Side-chain substitutions in a nanobody against a Roseburia DUF4288 protein

The site posed a mixed chemical problem: a binder had to cover a helix, where small nonpolar residues lay among charged ones, and a strand offering aromatic side chains, an acid and backbone hydrogen-bonding groups. The target was a DUF4288 domain-containing protein from Roseburia sp. 1XD42-69, possibly one domain of it. All structures were predictions, and effects on binding were computed from them, not measured.

Target sequence: MKYYHAAPREIMVKIAGEGIIKKSWDGMVYLCKEAVDSCKFLIMRGMKEMSVIEIELDENEVAESYDHSEAFFKCKAYMHNGDIKLTGKERIWDYSFNV

Starting nanobody: QVQLQESGGGLVQAGGSLRLSCAASGGDLSNAIVAWFRQAPGKAREFAAGISWSTGTKDYEDSVKGRFTISRDNAKNTMYLQMNSLKPEDTAVYYCAALRGEGSGLPNYGPFQRYWGKGTQVTVSS

The predicted pose of the binder on its target:
């Protein structure tokens, strides 16, 4: 299954170069099923420039997140427990949003 | 397409210095972040230093901050990494990378282009 992770462009440079998406403080990597949906949380934090990486994961490696952000943004978020190792062939896109 | 060639690696004693070069050809680095990554044997590749080609904004991994200095020469299409106060733990293959995407308007996306050099060995002996 394909999942999407958004990050600031300078962070995505590190992700792509290191070949790993590091877990956040809560031990999770947050994902969406749609590329633009993965950007929504960063846009709400005031970010206009970001990158999105497409990741192939098994459905048993992710769990659906039921935080209040889903109801507000009308999108589903998913969680991966721990770091995600990359193959180095993942598709990455730059996104630019005007507010 | 952009081709990257590293040079300046070698063997040096702890406390010594090296200067790595990364020459770009076959394109320009406009709108790229150009960076050094390093990989020690049996370890994951890690970011060491990066520079935005357009703005000159620099970023460093904490373990090299204050010892390494990244710079660029636009006229020569070349990036440099000055490595001072080298430690045995700095021993690694150092890779030059150029990473850029395309962006305009709203919403906008395009392919993220990734270019890598072949790497240059840096060995720091105690």
């Amino acid at each position: 299954m394909k999942y999407y992770h958004a990050a600031p462009r300078e962070i995505m440079v590190k992700i792509a170069g290191e070949g790993i998406i590091k877990k956040s403080w809560d031990g999770m990597v947050y994902l969406c099923k749609e590329a633009v949906d993965s950007c929504k949380f960063l846009i709400m934090r005031g970010m206009k420039e970001m990158s999105v990486i497409e990741i192939e994961l098994d459905e048993n490696e992710v769990a659906e997140s039921y935080d209040h952000s889903e109801a507000f943004f009308k999108c589903k978020a998913y969680m991966h427990n721990g770091d995600i190792k990359l193959t180095g062939k993942e598709r990455i896109w730059d996104y630019s949003f005007n507010v | 397409q952009v081709q990257l060639q590293e040079s300046g690696g070698g063997l040096v004693q702890a406390g010594g210095s090296l200067r790595l070069s990364c020459a770009a050809s076959g394109g320009d680095l406009s709108n790229a972040i150009v960076a050094w990554f390093r990989q020690a044997p049996g370890k994951a590749r890690e970011f060491a230093a990066g520079i935005s080609w357009s703005t000159g904004t620099k970023d460093y991994e904490d373990s090299v901050k204050g010892r390494f200095t990244i710079s660029r020469d636009n006229a020569k299409n070349t990036m440099y990494l000055q490595m001072n106060s080298l430690k045995p733990e700095d021993t690694a293959v150092y890779y030059c990378a150029a990473l850029r995407g395309e962006g305009s308007g709203l919403p906008n996306y395009g392919p993220f282009q990734r270019y890598w050099g072949k790497g240059t060995q840096v060995t720091v002996s105690s």

Numbering was sequential along each chain, with no antibody scheme. In the starting model, the nanobody's framework and CDR loops met the target's helical surface from Arg9 to Glu18, while CDR3 also reached the strand from Ile92 to Ser96. Each candidate was made from, and compared with, the running best.

Candidate 1. Changing the binder's Leu99 to Phe, in CDR3, gave a far better predicted binder and a new running best. Both residues packed against target Val13, but Phe99 added a hydrogen bond to Arg9 involving the backbone. Binder Gly110 also paired its backbone with target Asp94, although packing elsewhere was both gained and lost. The larger ring plausibly filled the space over the helix better and reseated the loop.

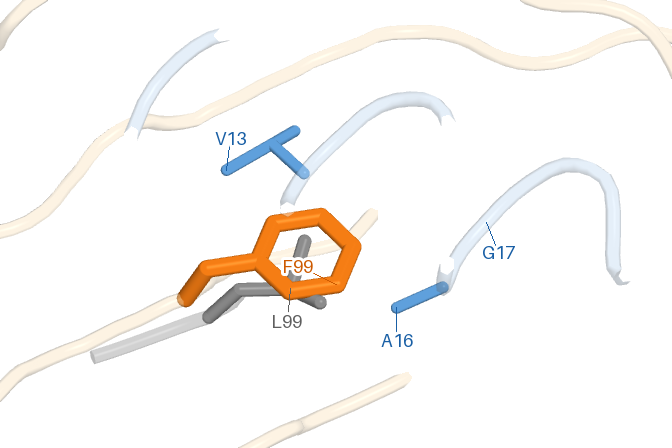
Leu99 to Phe near target Val13, Ala16 and Gly17, with the old side chain gray, the new one orange and target residues blue. Only one of the repeated predictions is pictured each time, with dashes for its possible hydrogen bonds; the text follows the consensus of the predictions, so the two can differ.

Candidate 2. Asn31 to Asp, in CDR1, left predicted binding about the same. A backbone hydrogen bond with target Arg9 persisted, and the new negative charge formed no salt bridge with that arginine.

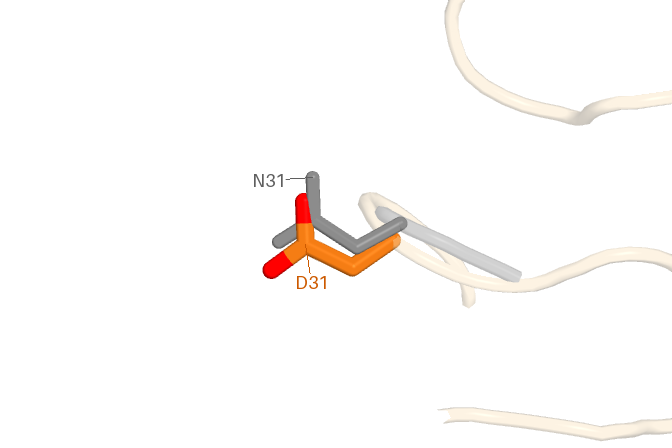
Asn31 to Asp, with no target residue close enough to be drawn.

Candidate 3. Together, Ile33 to Glu, Asp59 to Tyr and Phe99 to Gln were predicted to impair binding severely. The complex could not be modelled with confidence, so the new contacts were unknown. Binder Ile33 and Phe99 had both covered target Val13, and Asp59 had formed a salt bridge with Lys14. Polar groups over the valine were a plausible cause, but no substitution could be singled out.

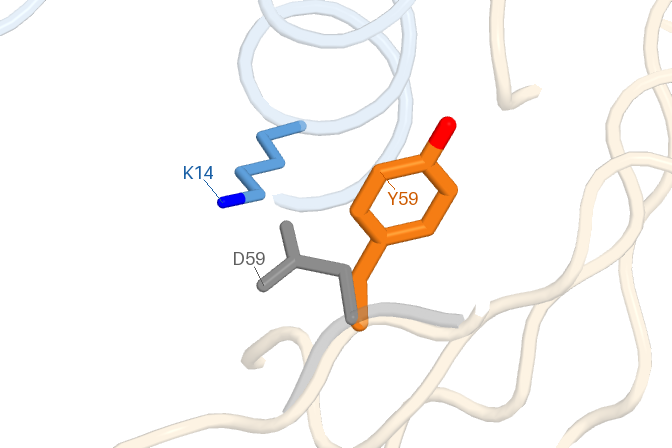
Asp59 to Tyr near target Lys14, with the variant laid onto the earlier design's pose.

Candidate 4. Arg114 to Leu, in CDR3, ranked worse. The arginine had hydrogen-bonded to the backbone of target Glu90 and packed against Ile92, whereas leucine leaned on Ala16. Its nonpolar side chain could not donate a hydrogen bond, which probably cost the binder an anchor on the loop preceding the strand.

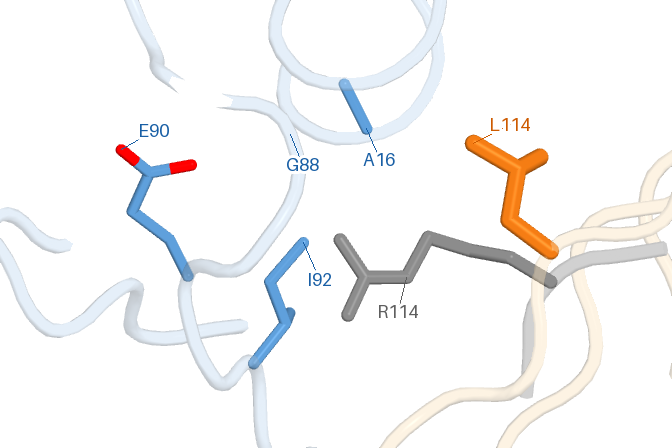
Arg114 to Leu among target Ala16, Gly88, Glu90 and Ile92.

Candidate 5. With Asp59 to Asn, in CDR2, expected affinity was essentially unchanged. The salt bridge to target Lys14 disappeared, and the neutral amide only grazed Glu10. Binder Pro107 and Tyr109 gained packing around the strand, so the ion pair was either worth little or compensated for.

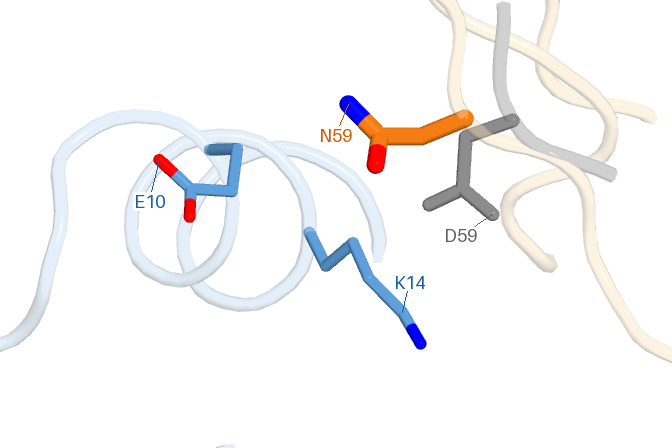
Asp59 to Asn near target Glu10 and Lys14.

Candidate 6. Gly110 to Ser, in CDR3, ranked level with the running best. Serine kept the backbone pairing with target Asp94, suggesting that this bond did not require glycine's flexibility.

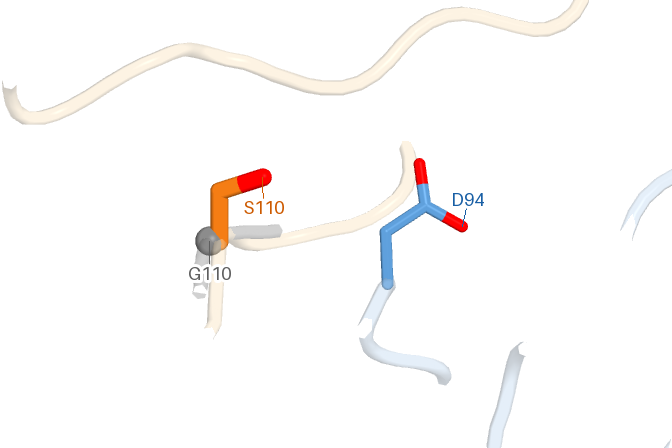
Gly110 to Ser beside target Asp94.

Candidate 7. Tyr109 to Phe, also in CDR3, made no appreciable difference to predicted binding. Either ring rested on target Trp93 and Tyr95, so the hydroxyl appeared dispensable.

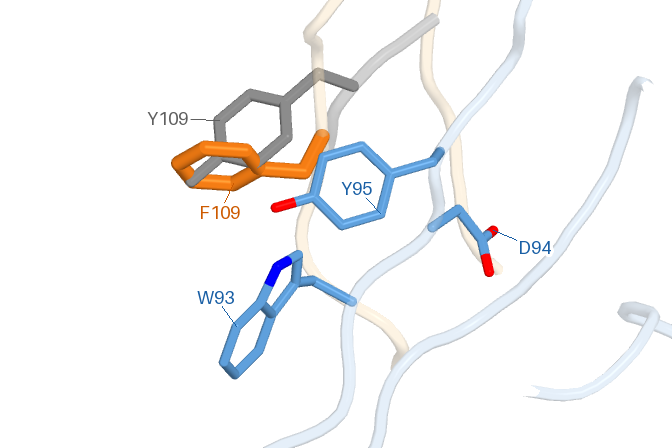
Tyr109 to Phe near target Trp93, Asp94 and Tyr95.

Candidate 8. Phe112 to Val, in CDR3, was predicted to strengthen binding and became the running best. The backbone pairing with target Ile92 remained. Where the ring had packed on Val13 and Ile92, valine lay along Ile92, Trp93 and Asp94, and binder Phe99 now reached Ala16. Beta-branched residues suit extended backbones, and this smaller one may have let the loop settle against the strand.

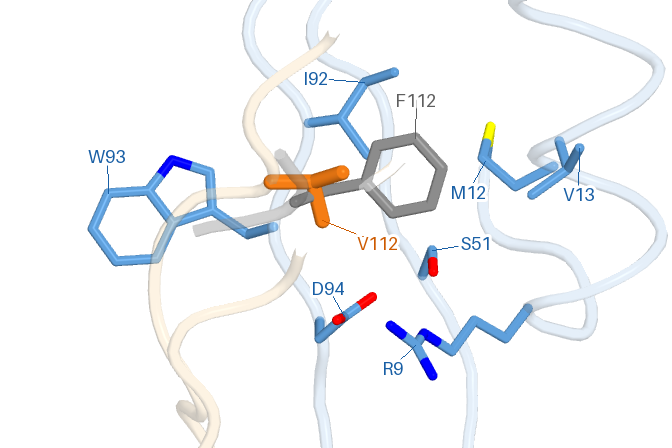
Phe112 to Val near target Val13, Ile92, Trp93 and Asp94.

Candidate 9. Gly110 to Lys neither improved nor impaired predicted binding. The backbone bond to target Asp94 was absent from this model, and lysine merely brushed Trp93. The contacts did not explain why that loss went unpenalized.

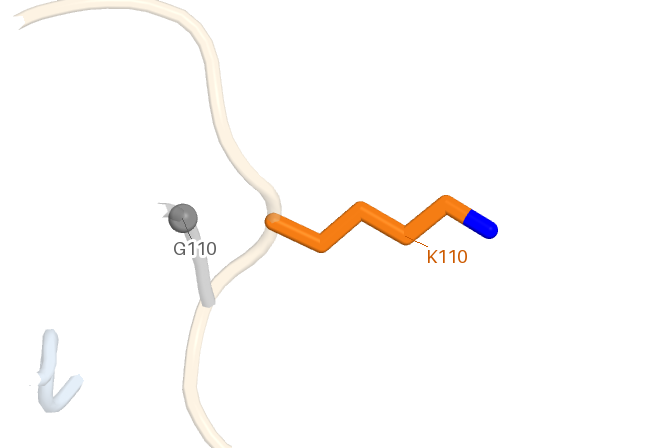
Gly110 to Lys, with the old binder laid onto the new pose and no target residue close enough to be drawn.

Candidate 10. The combination of Asn31 to Gln, Phe99 to Tyr and Val112 to His yielded a much poorer predicted binder. Gln31 lost contact with target Arg9, and Tyr99 kept Val13 but not Ala16. His112 retained the backbone pairing with Ile92 and hydrogen-bonded to Asp94, but no longer packed on Trp93. Binder Tyr109 and Gly110 also lost strand contacts. Polar rings may have fitted poorly between helix and strand, although the individual effects were not separated.

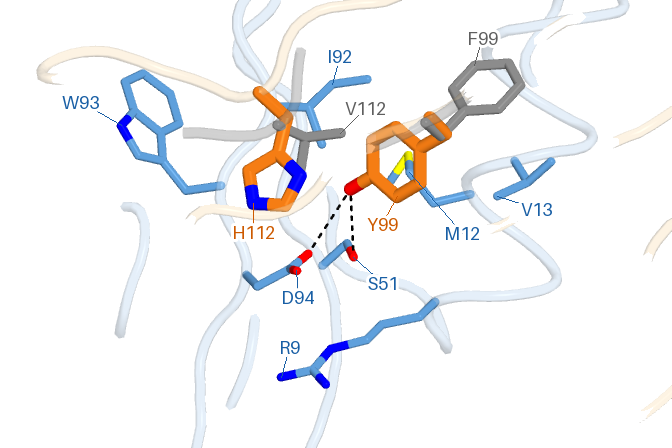
Phe99 to Tyr and Val112 to His near target Arg9, Val13, Ile92, Trp93 and Asp94.

Candidate 11. Asn31 to Gln, Gly105 to Asn and Asn108 to Ile together ranked about the same as the running best. Gln31 kept the backbone bond with target Arg9 this time, making it a less likely cause of the preceding decline. In CDR3, position 105 had no stable target contact and position 108 only skimmed the strand, before and after substitution.

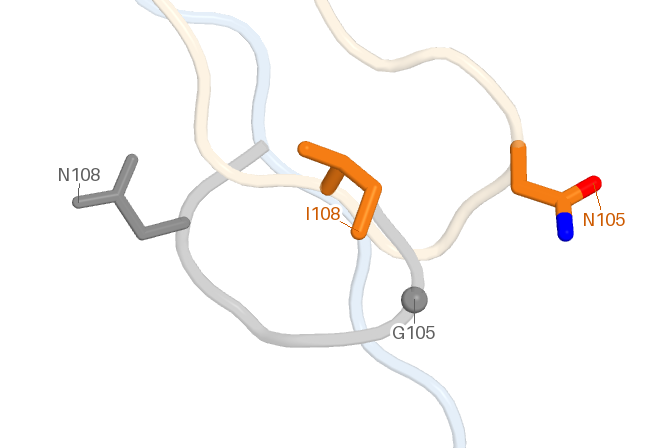
Asn108 to Ile and Gly105 to Asn, with the old binder laid onto the new pose and no target residue close enough to be drawn.

Candidate 12. Gly101 to Thr, Tyr109 to Pro and Gln113 to Ile, all in CDR3, were jointly expected to enhance affinity and were carried forward. Glycine had scarcely reached target Arg9 and Asp94, whereas Thr101 hydrogen-bonded to both and packed on Asp94. Pro109 rested on Trp93 as well as Tyr95, and position 113 remained without a stable contact. A hydroxyl able to donate and accept hydrogen bonds suited the charged pair, and proline may have stiffened the loop, but neither was tested alone.

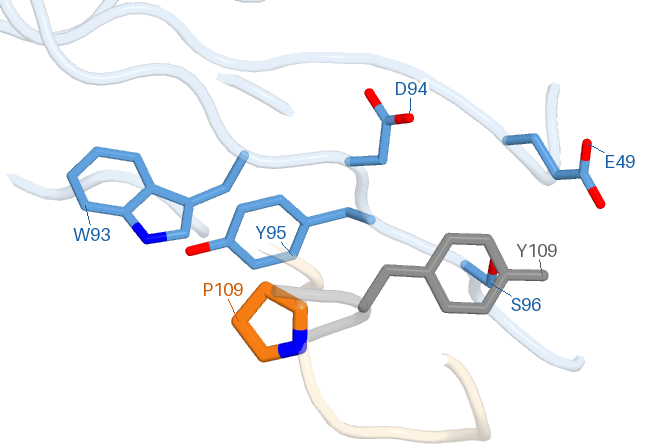
Tyr109 to Pro near target Trp93, Asp94, Tyr95 and Ser96.

Candidate 13. Leu106 to Gly, Pro109 to Glu and Gly110 to Arg had little net effect on predicted binding. Gly106 gave up packing on target Ser96, Glu109 kept Tyr95 but lost Trp93, and Arg110 preserved the backbone bond to Asp94. A new backbone pairing between binder Asn108 and target Ser96 may have offset the losses.

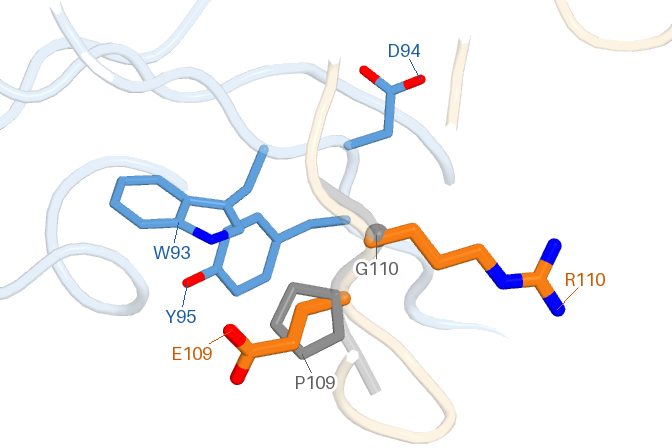
Pro109 to Glu and Gly110 to Arg near target Trp93, Asp94 and Tyr95.

Candidate 14. Ala35 to Ile, Gly110 to Lys and Arg114 to Glu were predicted to weaken binding greatly. Arg114 had bonded to the backbone of target Gly88 and Glu90, formed a salt bridge with Glu90 and packed on Ile92. Glutamate only grazed Ala16 and Ile92. Ile35, in CDR1, pressed on Val13, the pose shifted, and binder Phe37 and Phe99 lost packing on Val13 and Ala16, respectively. Lys110 kept its backbone bond and had been neutral alone, which pointed to charge reversal near Glu90, crowding at position 35, or both.

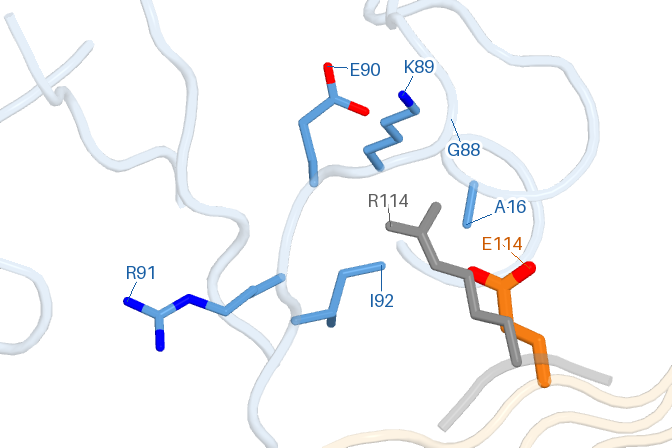
Arg114 to Glu near target Ala16, Gly88, Glu90 and Ile92.

Candidate 15. Ile33 to Phe, Ala35 to Pro and Arg114 to Leu produced a poorer predicted binder. Phe33 kept target Val13 but lost Arg9, and Pro35 packed on the valine that alanine had only brushed. Leu114 forfeited the polar bonds to Gly88 and Glu90. Since it had also ranked worse alone, it was the likeliest contributor.

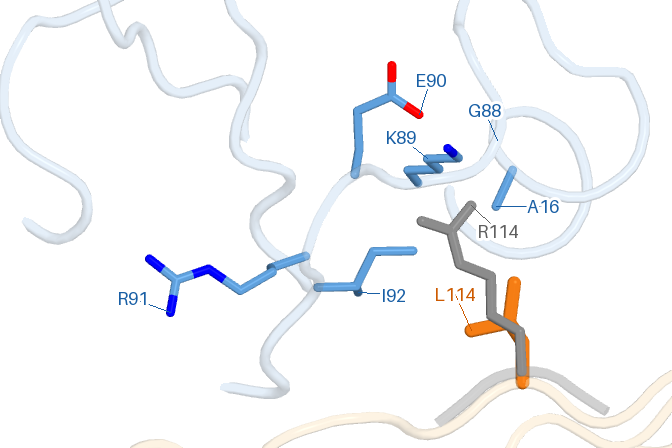
Arg114 to Leu near target Ala16, Gly88, Glu90 and Ile92.

Candidate 16. Thr101 to Ile, Gly110 to Ser and Val112 to Ile left the ranking about where it was. Ile101 still packed on target Asp94 but lost the hydrogen bonds to it and Arg9, while Ser110 and Ile112 reproduced their predecessors' contacts. Filling space at position 101 may therefore have mattered more than the hydroxyl, unless the other substitutions compensated.

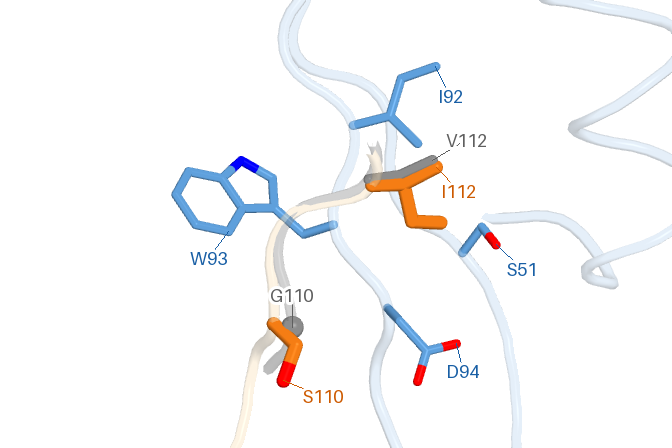
Val112 to Ile and Gly110 to Ser near target Ser51, Ile92, Trp93 and Asp94.

The overall best was candidate 12, carrying Leu99 to Phe, Gly101 to Thr, Tyr109 to Pro, Phe112 to Val and Gln113 to Ile. It was a far better predicted binder than the starting nanobody, and its interface was modelled with confidence.

Final nanobody: QVQLQESGGGLVQAGGSLRLSCAASGGDLSNAIVAWFRQAPGKAREFAAGISWSTGTKDYEDSVKGRFTISRDNAKNTMYLQMNSLKPEDTAVYYCAAFRTEGSGLPNPGPVIRYWGKGTQVTVSS

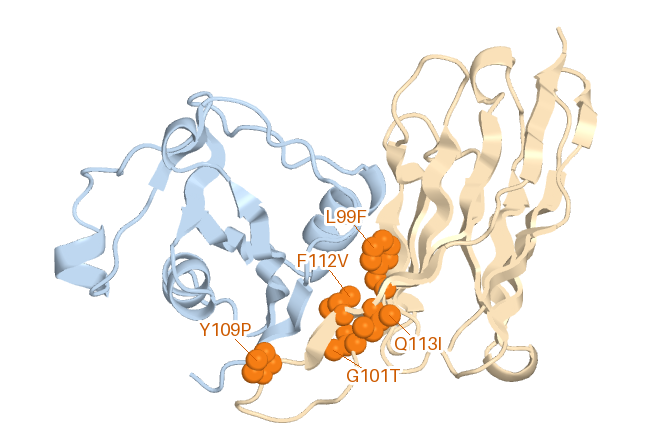
The whole final complex, with the target pale blue, the binder pale orange and side chains that differ from the start as orange spheres.

For this target, the predictions favored nonpolar cover on the helix, notably Phe at binder position 99 over target Val13 and Ala16, with binder Ile33 and Phe37 alongside. On the strand, they favored a beta-branched aliphatic residue at binder position 112, its backbone paired with target Ile92. Arg at position 114 was preferred for reaching the backbone of target Gly88 and Glu90 and the latter's carboxylate. Thr101 against target Asp94 and Pro109 against Trp93 and Tyr95 were supported only as part of a group, and both could be replaced in combinations with little predicted cost. Binder positions 31, 105, 108 and 110 tolerated the alternatives tried in at least some settings, and the charge at 59 was dispensable. The clearest change to avoid was removing Arg114. Polar side chains at 33, 99 or 112 and larger ones at 35 also warranted caution, though they appeared only in combinations that ranked worse.